# Minibinder substitutions against a DUF3846 domain-containing protein

The target was a DUF3846 domain-containing protein from Eubacteriales.

Target sequence: MNEKIKVILLEPGKLARAAEINASLAGMQKTVGGLIEPYYPFEEQVCIVCNEESKINGMRPNRSVKNDDGAMVDFIFGPAFICDCRGENLDSLSDEQIDRYGKMFRYPEHLARVNGTLLGIPYRPQPEQER

Starting binder sequence: QTLEERNNEMSEEMYLLYSRVQRALKAGADLEAMAREFAREFSRIYKKYFGKTLDVDALVAEFRPIFRDYLAQ

Folding the sequences together gives this model.
């Protein structure tokens, strides 16, 4: 039985990367550091699996989700991953999806408040400091 | 331009901006001056990709502690 799935892993302060994770409930909870919460911001059947309590627990800012106007519609805190959610189980992304979502979320973001609006501001992490 | 393409292009411009400012700070440039330079350039980049003007003074306030913490490392 194959319990590993290919995902885009989103870690605060790190570049997005392709990874294989254990797709069991325990494996997903270890990956996000707590109870999971699927989030469905995309038109295709792909989701971002987040930590359900990331904001309450004060986890680090990770990535924004923005609309076409550039307005942030959500912000992801703590570790998360992107996977296929087409079927009953979360599953691997295709190679095309890995490339596309890896580029879409390539850079970690700072969260800033400007004019009363929250913004995600992408930055490049220092190469030697992924800790 | 798709949302993916816009985000990728903006992120590359932000990379270059961060690199320039961080290098200047390590070379002894004034923190407040660099935070303001960053804020002005970020506002320009944001307007280029999203058509909206951001308050530069508010951006300075958000970035000053980020660059202060960078220098403390």
């Amino acid at each position: 039985m194959n319990e590993k799935i290919k995902v885009i892993l989103l870690e605060p302060g790190k570049l997005a990367r392709a990874a294989e994770i254990n797709a069991s409930l325990a494996g997903m909870q270890k990956t996000v550091g707590g109870l999971i919460e699927p989030y469905y911001p995309f038109e295709e059947q792909v989701c971002i699996v987040c930590n359900e309590e990331s904001k309450i627990n004060g986890m680090r800012p990770n990535r924004s989700v923005k609309n076409d106007d550039g307005a942030m519609v959500d912000f992801i805190f703590g570790p998360a991953f992107i996977c296929d959610c087409r079927g009953e189980n979360l599953d691997s992304l295709s190679d095309e999806q890995i490339d596309r979502y890896g580029k879409m979320f390539r850079y970690p973001e700072h969260l800033a408040r400007v004019n009363g609006t929250l913004l995600g501001i992408p930055y490049r992490p220092q190469p030697e400091q992924e800790r | 331009q798709t949302l993916e393409e816009r985000n990728n292009e903006m992120s590359e411009e932000m990379y270059l901006l961060y690199s320039r400012v961080q290098r200047a700070l390590k070379a002894g440039a004034d923190l407040e001056a660099m935070a303001r330079e960053f804020a002005r350039e970020f506002s320009r980049i944001y307007k280029k990709y999203f058509g909206k003007t951001l308050d530069v003074d508010a951006l300075v306030a958000e970035f000053r502690p980020i660059f202060r913490d960078y220098l403390a490392q």

All structures and binding effects described here came from calculation, and none was measured.

## Trial 1: Glu12Gln

Glu12Gln, in the binder's first helix, came out behind the starting design in the prediction. The substitution removed a negative charge while keeping the side chain's length, but neither version could be placed reliably on the target, so contacts offered no explanation. The starting design remained the template, the best design so far and the basis for the next trial.

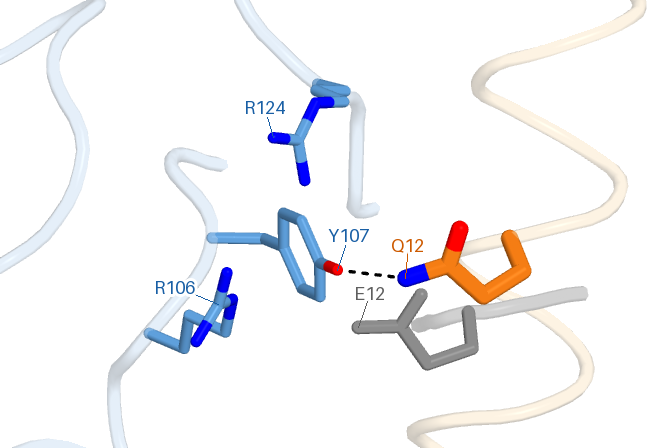
Glu12Gln is shown with the old side chain in gray, the new one in orange, and target residues Arg106, Tyr107 and Arg124 in blue. These views use one predicted model apiece and draw its polar contacts as dashes; the text counts only contacts that most of the models share.

## Trial 2: Leu3Val

Predicted affinity rose with Leu3Val, near the start of the first helix. The leucine design had no dependable binding arrangement, whereas the variant settled into one with Val3 against the target's loop residue Asp68. A shorter side chain may have fitted more easily beside this loop. The variant became the template.

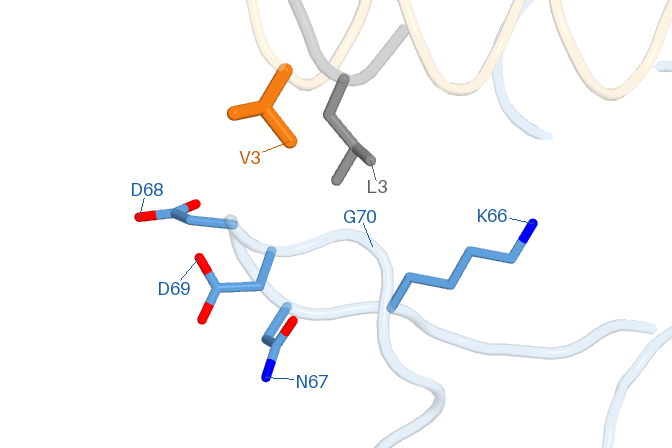
Leu3Val is shown beside the target stretch from Lys66 to Gly70.

## Trial 3: Ile66Leu

Ile66Leu, in the third helix, was disfavored by the calculation and was dropped. Ile66 had rested on His110 in a target strand, and with leucine the binder's placement became uncertain. Since the two side chains are equal in size, the position of the branch probably mattered.

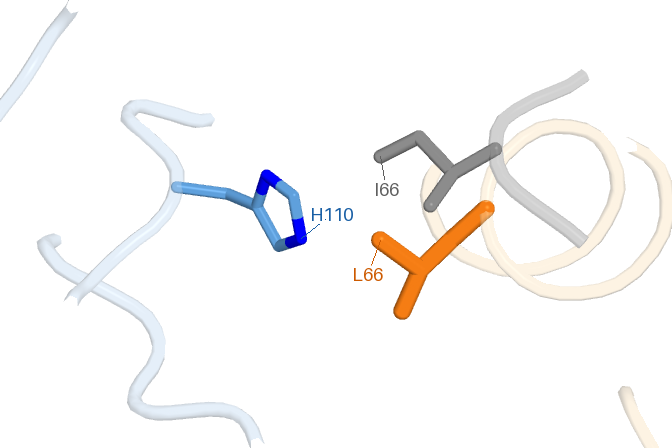
Ile66Leu is shown with target residue His110.

## Trial 4: Asp55Gln

Asp55Gln, in the loop between the second and third helices, left predicted affinity about the same. Both side chains lay against the target's Asn115, which suggested that this contact did not require a negative charge. The template kept Asp55.

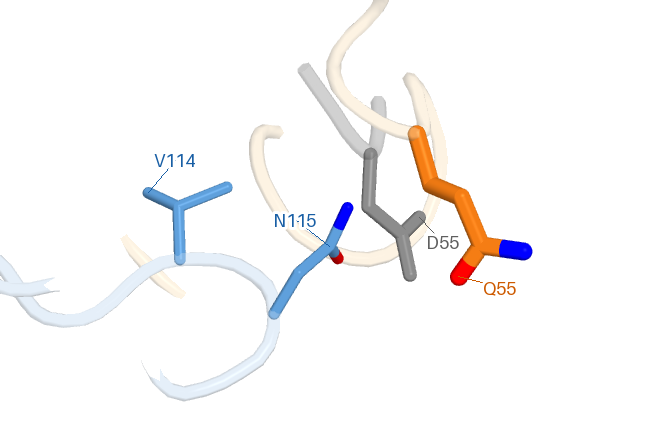
Asp55Gln is shown near target residues Val114 and Asn115.

## Trial 5: Asn8Trp

The predicted effect of Asn8Trp, in the first helix, was negative. Asn8 had only grazed Lys103 and Met104 on a target helix, and the tryptophan variant had no well-defined position on the target. The large ring may have been hard to accommodate, and it was not retained.

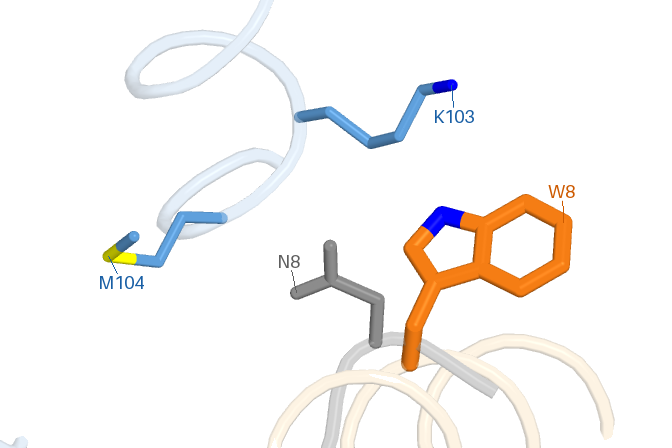
Asn8Trp is shown with target residues Lys103 and Met104.

## Trial 6: Asn8His

With Asn8His, the modelled interaction got weaker, so Asn8 stayed. The light contact with the target's Lys103 and Met104 again gave way to an uncertain placement. Histidine is much smaller than tryptophan, so ring shape or the loss of the asparagine amide may have mattered more than bulk alone.

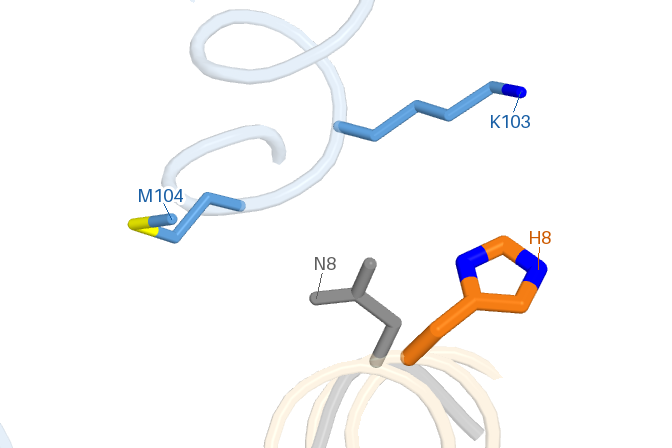
Asn8His is shown near target residues Lys103 and Met104, with the variant laid onto the earlier design's pose.

## Trial 7: Glu12Asp

Glu12Asp came out ahead in the prediction and entered the template. Like glutamate, aspartate hydrogen-bonded to the target's Tyr107 and packed against it. Binder Ser11 now reached Tyr107 as well, while binder Leu54 lost contact with target Val114. The shorter acid may have drawn the first helix closer to the tyrosine while still accepting its hydrogen bond.

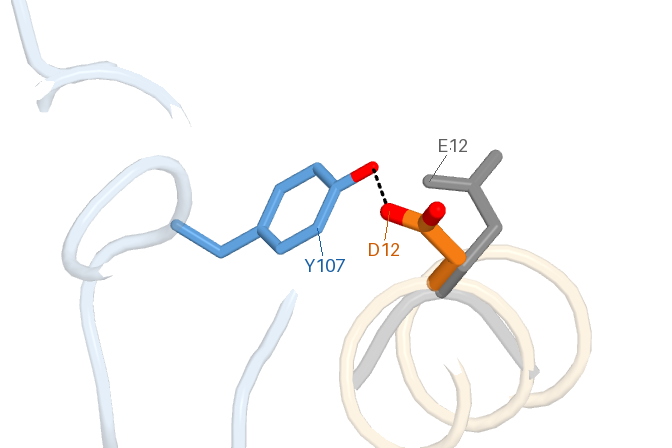
Glu12Asp is shown with target residue Tyr107.

## Trial 8: Leu59Arg

Predicted affinity fell sharply with Leu59Arg, in the third helix. Leu59 had made a hydrophobic contact with Val114 on a target strand, and the arginine variant could not be positioned with confidence. A long, charged side chain probably suited that nonpolar spot poorly. The template kept leucine.

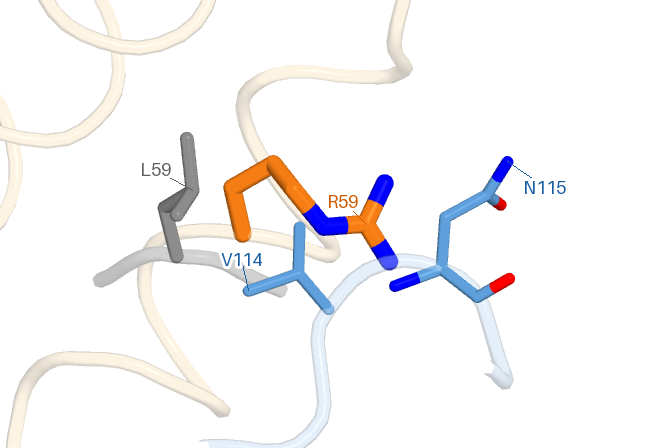
Leu59Arg is shown beside target residues Val114 and Asn115.

## Trial 9: Asp12Met and Ser19Trp

Asp12Met and Ser19Trp, both in the first helix, were together strongly disfavored by the calculation. Asp12 had hydrogen-bonded to target Tyr107 and Ser19 had touched target Arg124, but the variant yielded no reliable complex. Methionine could not reproduce the acid's hydrogen bond, and tryptophan may have crowded the arginine. Either could have been responsible, and neither was kept.

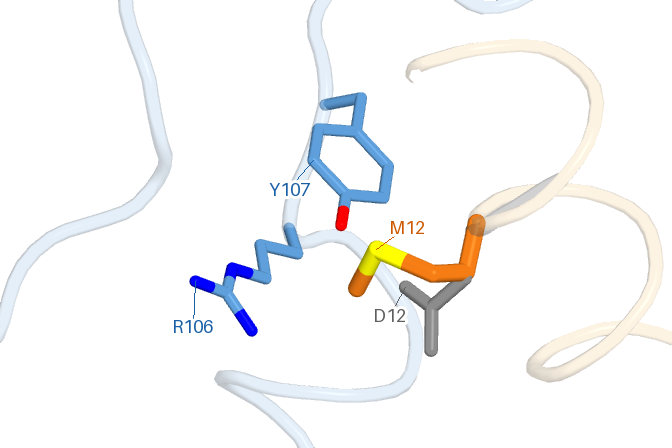
Asp12Met is shown near target residues Arg106 and Tyr107, with the variant laid onto the earlier design's pose.

## Trial 10: Asn7Ser

Asn7Ser, in the first helix, made the modelled interaction much weaker and was discarded. Asn7 had brushed the target's Lys66, Asn67 and Gly70, whereas serine reached only Lys66.

The changes elsewhere were broader. Binder Asn8 and Ser11 gained packing on target Lys103 and Pro122, respectively, and binder Ser19 gained a hydrogen bond to target Arg124. Meanwhile, binder Tyr15, Tyr18 and Phe42 lost their respective contacts with target Tyr123, His110 and Leu119. The binder appeared to have shifted at the expense of its aromatic packing, though the faint contacts at position 7 did not explain why.

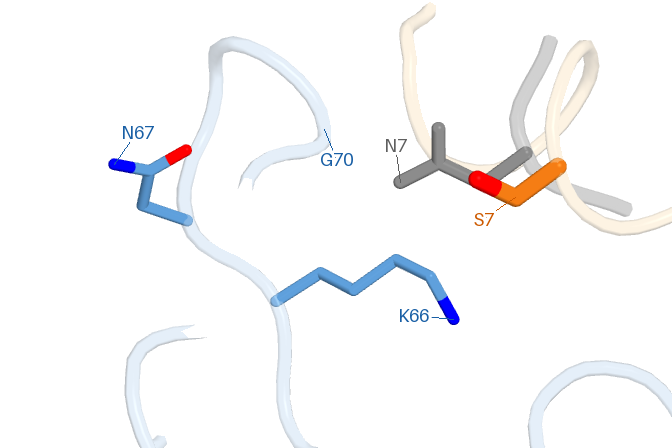
Asn7Ser is shown with target residues Lys66, Asn67 and Gly70.

## Trial 11: Ser11Ile

Ser11Ile, in the first helix, came out far behind in the prediction. Serine had packed against target Tyr107, and isoleucine extended that contact to Pro122 and Arg124. However, binder Asp12 lost its packing on Tyr107, binder Ile66 left target His110, and binder Gln73 lost a hydrogen bond to target Gln126. The bulkier side chain may have propped the surfaces apart, so that its local gains cost contacts elsewhere. Ser11 stayed in the template.

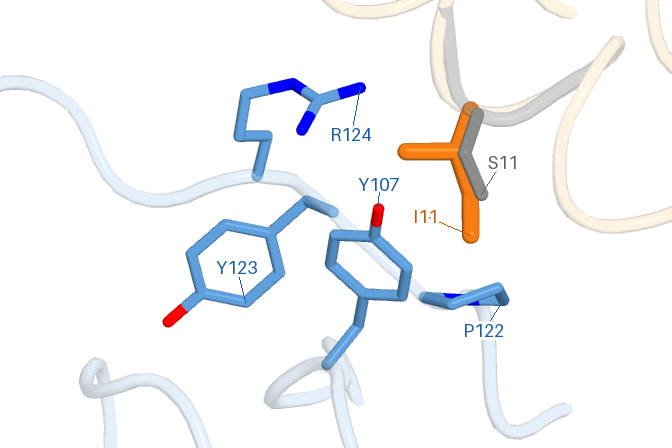
Ser11Ile is shown with target residues Tyr107, Pro122, Tyr123 and Arg124, with the old binder laid onto the new pose.

## Trial 12: Tyr18Met

Predicted affinity rose sharply with Tyr18Met, in the first helix, and this variant became the template. Tyrosine had hydrogen-bonded to target His110 and packed against both it and Tyr123. Methionine gave up His110 and lay against the target's Pro122 and Tyr123.

Binder Gln22 gained packing on target Arg124 and a hydrogen bond to its backbone, and binder Phe63 met target Ala112, although binder Ser11 lost its packing on Tyr107. The flexible, nonpolar methionine probably adapted better to the proline and tyrosine rings, allowing a fit worth more than the lost hydrogen bond.

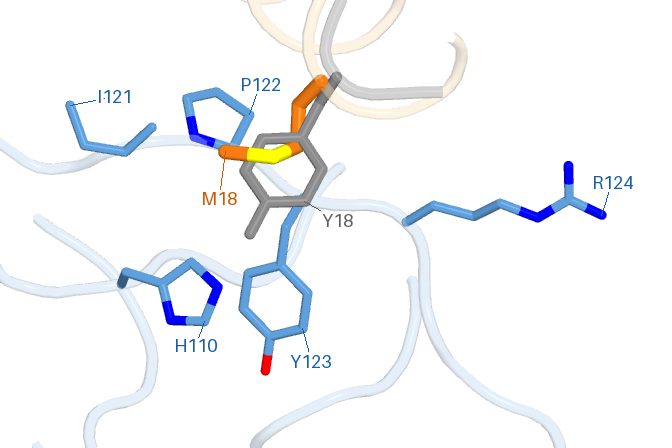
Tyr18Met is shown with target residues His110 and Ile121 through Arg124.

## Trial 13: Tyr15Ala and Leu59Ile

Combining Tyr15Ala in the first helix with Leu59Ile in the third had a negative predicted effect, and both were dropped. Ala15 kept contact with target Tyr107 and Tyr123 but no longer reached Arg124, while Ile59 sat on target Val114 as leucine had. Binder Met18 lost target Pro122, and binder Gln22 lost its packing and hydrogen bond with Arg124. Binder Ser11 gained contact with Tyr107 and Pro122. Removing the tyrosine ring was a plausible cause, but the two substitutions were not tested separately.

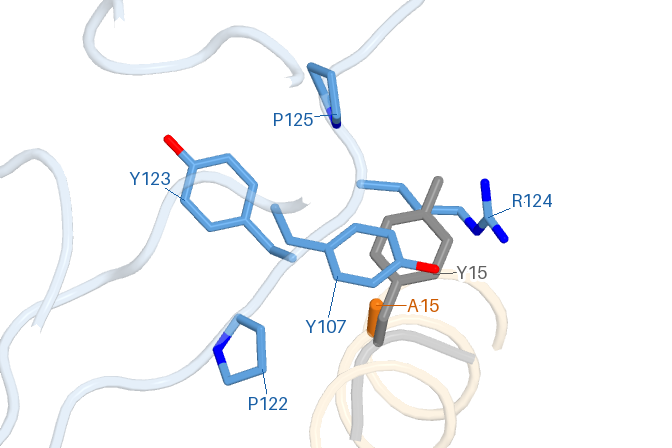
Tyr15Ala is shown with target residues Tyr107 and Pro122 through Pro125.

## Trial 14: Tyr46Trp and Leu54Lys

Tyr46Trp in the second helix and Leu54Lys in the following loop came out about level with the template in the prediction. Tryptophan covered target Leu119 as tyrosine had. Leu54 had only skimmed Leu119, and lysine made similarly faint contact with it and with target Thr117. Either aromatic ring seemed able to serve at position 46, at least in this pairing. The template was unchanged.

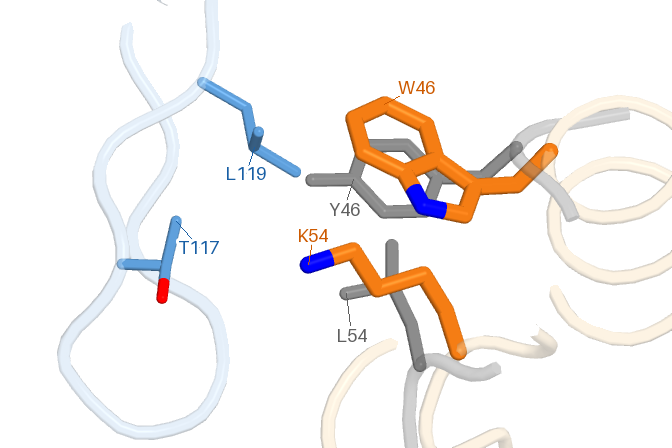
Tyr46Trp and Leu54Lys are shown with target residues Thr117 and Leu119.

## Trial 15: Glu4Asp and Ile66Ala

The modelled interaction got much weaker with Glu4Asp in the first helix and Ile66Ala in the third. Asp4 preserved the salt bridge to target Arg100 but lost glutamate's packing on Arg100 and Met104, and Ala66 scarcely reached target His110. Binder Gln22 also lost packing on target Arg124, and binder Asp55 lost its hydrogen bond to target Asn115, while binder Asn8 gained contact with target Lys103. Both substitutions removed packing surface, so this trial could not assign the loss to either. Neither was carried forward.

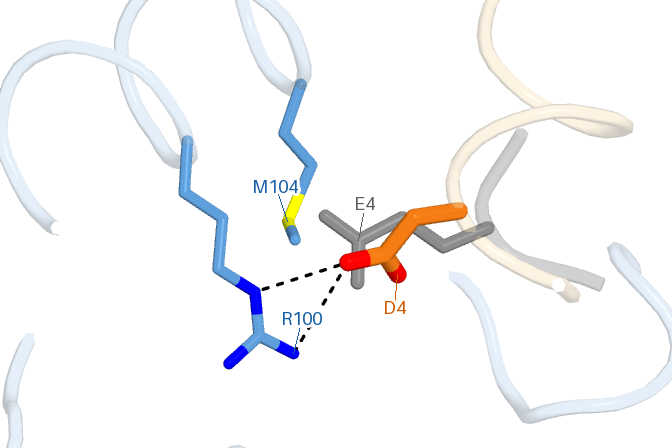
Glu4Asp is shown with target residues Arg100 and Met104.

## Trial 16: Phe50Lys and Phe63Leu

Phe50Lys in the second helix and Phe63Leu in the third were favored by the calculation, and both joined the template. Phe50 had leaned on the target's loop residue Gly70, whereas lysine hydrogen-bonded to its backbone. Phe63 had packed against target Ala112 and Ile121, whereas leucine only grazed Ile121. Binder Phe38 now packed on Ile121, and binder Leu54 on target Leu119.

Lysine may have suited a target loop carrying the acidic Asp68 and Asp69, and the smaller leucine may have made room for Phe38. The gain could be credited only to the pair.

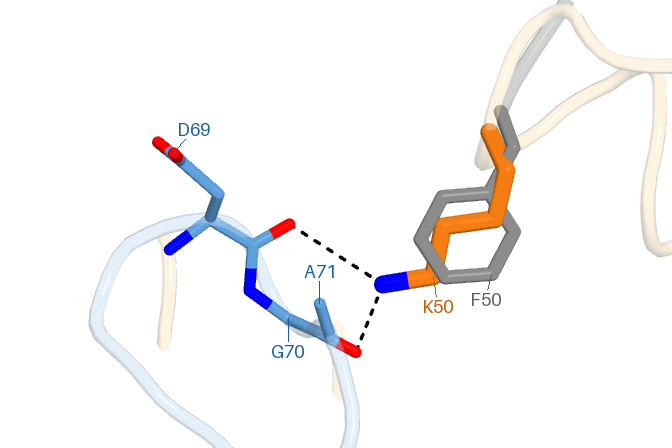
Phe50Lys is shown with target residues Asp69, Gly70 and Ala71.

## Trial 17: Lys26Arg

Lys26Arg, late in the first helix, made no appreciable difference to predicted affinity. Both positive side chains made only glancing contact with target Gln126, consistent with a position at the rim of the interface. Lys26 was retained.

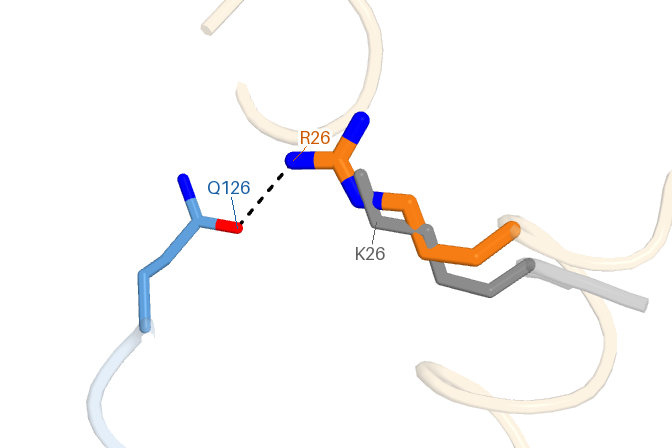
Lys26Arg is shown near target residue Gln126.

## Trial 18: Ala58Asn

The predicted effect of Ala58Asn, in the third helix, was roughly neutral. Alanine had made slight contact with target Val114 and Asn115, while asparagine packed on Val114 and hydrogen-bonded to the target backbone at Arg113 and Asn115. Binder Leu54 also gained contact with Val114, but binder Asp55 lost its hydrogen bond to Asn115. That loss, along with the cost of stripping water from an amide, may have offset the new bonds. The template kept Ala58.

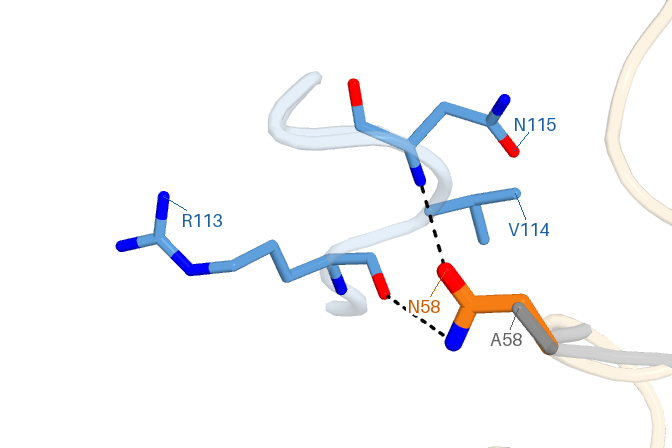
Ala58Asn is shown with target residues Arg113, Val114 and Asn115.

## Trial 19: Glu4Asp

Glu4Asp alone left the modelled interaction about as strong as before and was not adopted. Glutamate's salt bridge to target Arg100 and its packing on Arg100 and Met104 dwindled to faint contacts, and binder Val3 lost its packing on target Asp69. These contacts therefore seemed to contribute little. The result pointed to Ile66Ala as the likelier cause of the large loss in trial 15, although the template had changed between the two trials.

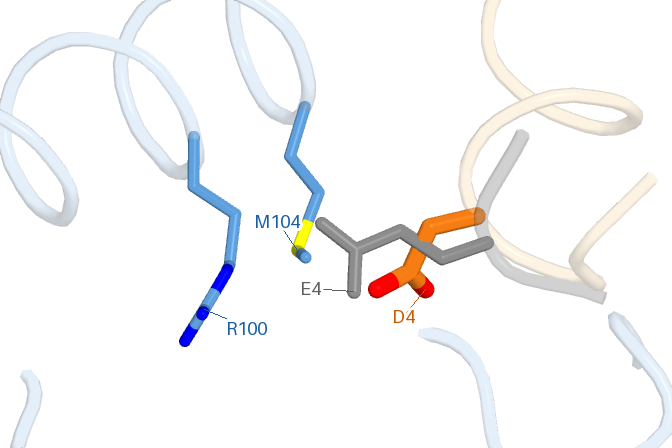
Glu4Asp is shown beside target residues Arg100 and Met104.

## The final design: Leu3Val, Glu12Asp, Tyr18Met, Phe50Lys and Phe63Leu

The best design overall was the template from trial 16. It came out far ahead of the starting design in the prediction, and its interface was modelled with confidence.

Final binder sequence: QTVEERNNEMSDEMYLLMSRVQRALKAGADLEAMAREFAREFSRIYKKYKGKTLDVDALVAELRPIFRDYLAQ

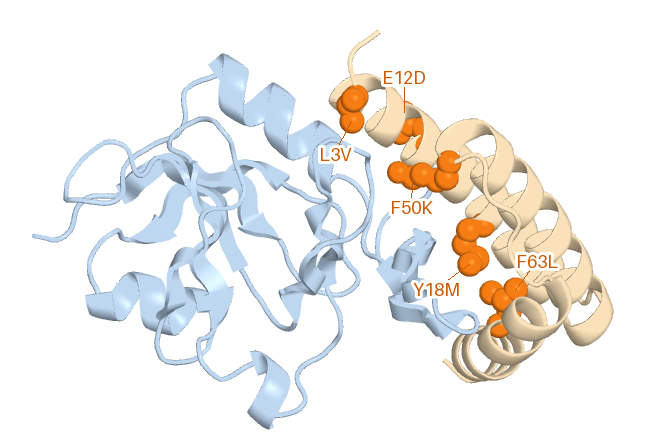
The whole final complex is shown with the target in pale blue, the binder in pale orange, and the side chains that differ from the start as orange spheres.

## What the predictions favored

The predictions favored a first helix fitted closely against the target's Tyr107 and Pro122 through Arg124. On the binder, this meant a short acid at position 12 to hydrogen-bond with Tyr107, and a flexible, nonpolar methionine at 18, which gave the largest predicted gain. The ring of Tyr15 spanned this patch, while the polar Ser19 and Gln22 hydrogen-bonded to Arg124. Earlier in the helix, valine was preferred to leucine at position 3, beside the target's acidic loop.

The other helices covered the target's strands with mostly hydrophobic side chains. Binder Phe38, Phe42, Tyr46 and the loop residue Leu54 lay over the target's Leu119 and Ile121 patch, Leu59 met target Val114, and Ile66 met target His110. Around them, binder Lys50 and Glu62 hydrogen-bonded to the target backbone at Gly70 and Arg113, respectively, and Asp55 bonded to target Asn115. Lysine at 50 was favored in combination with leucine at 63.

The calculations argued against serine at binder position 7, tryptophan or histidine at 8, a bulky isoleucine at 11, a charged arginine at 59, and leucine or probably alanine at 66. They also disfavored Asp12Met with Ser19Trp, and Tyr15Ala with Leu59Ile. Glu4Asp alone and the substitutions tried at 26, 46, 54, 55 and 58 made little difference. Adding a hydrogen bond or losing a salt bridge did not necessarily move predicted affinity, which seemed to depend more on keeping the first helix and the hydrophobic contacts seated together.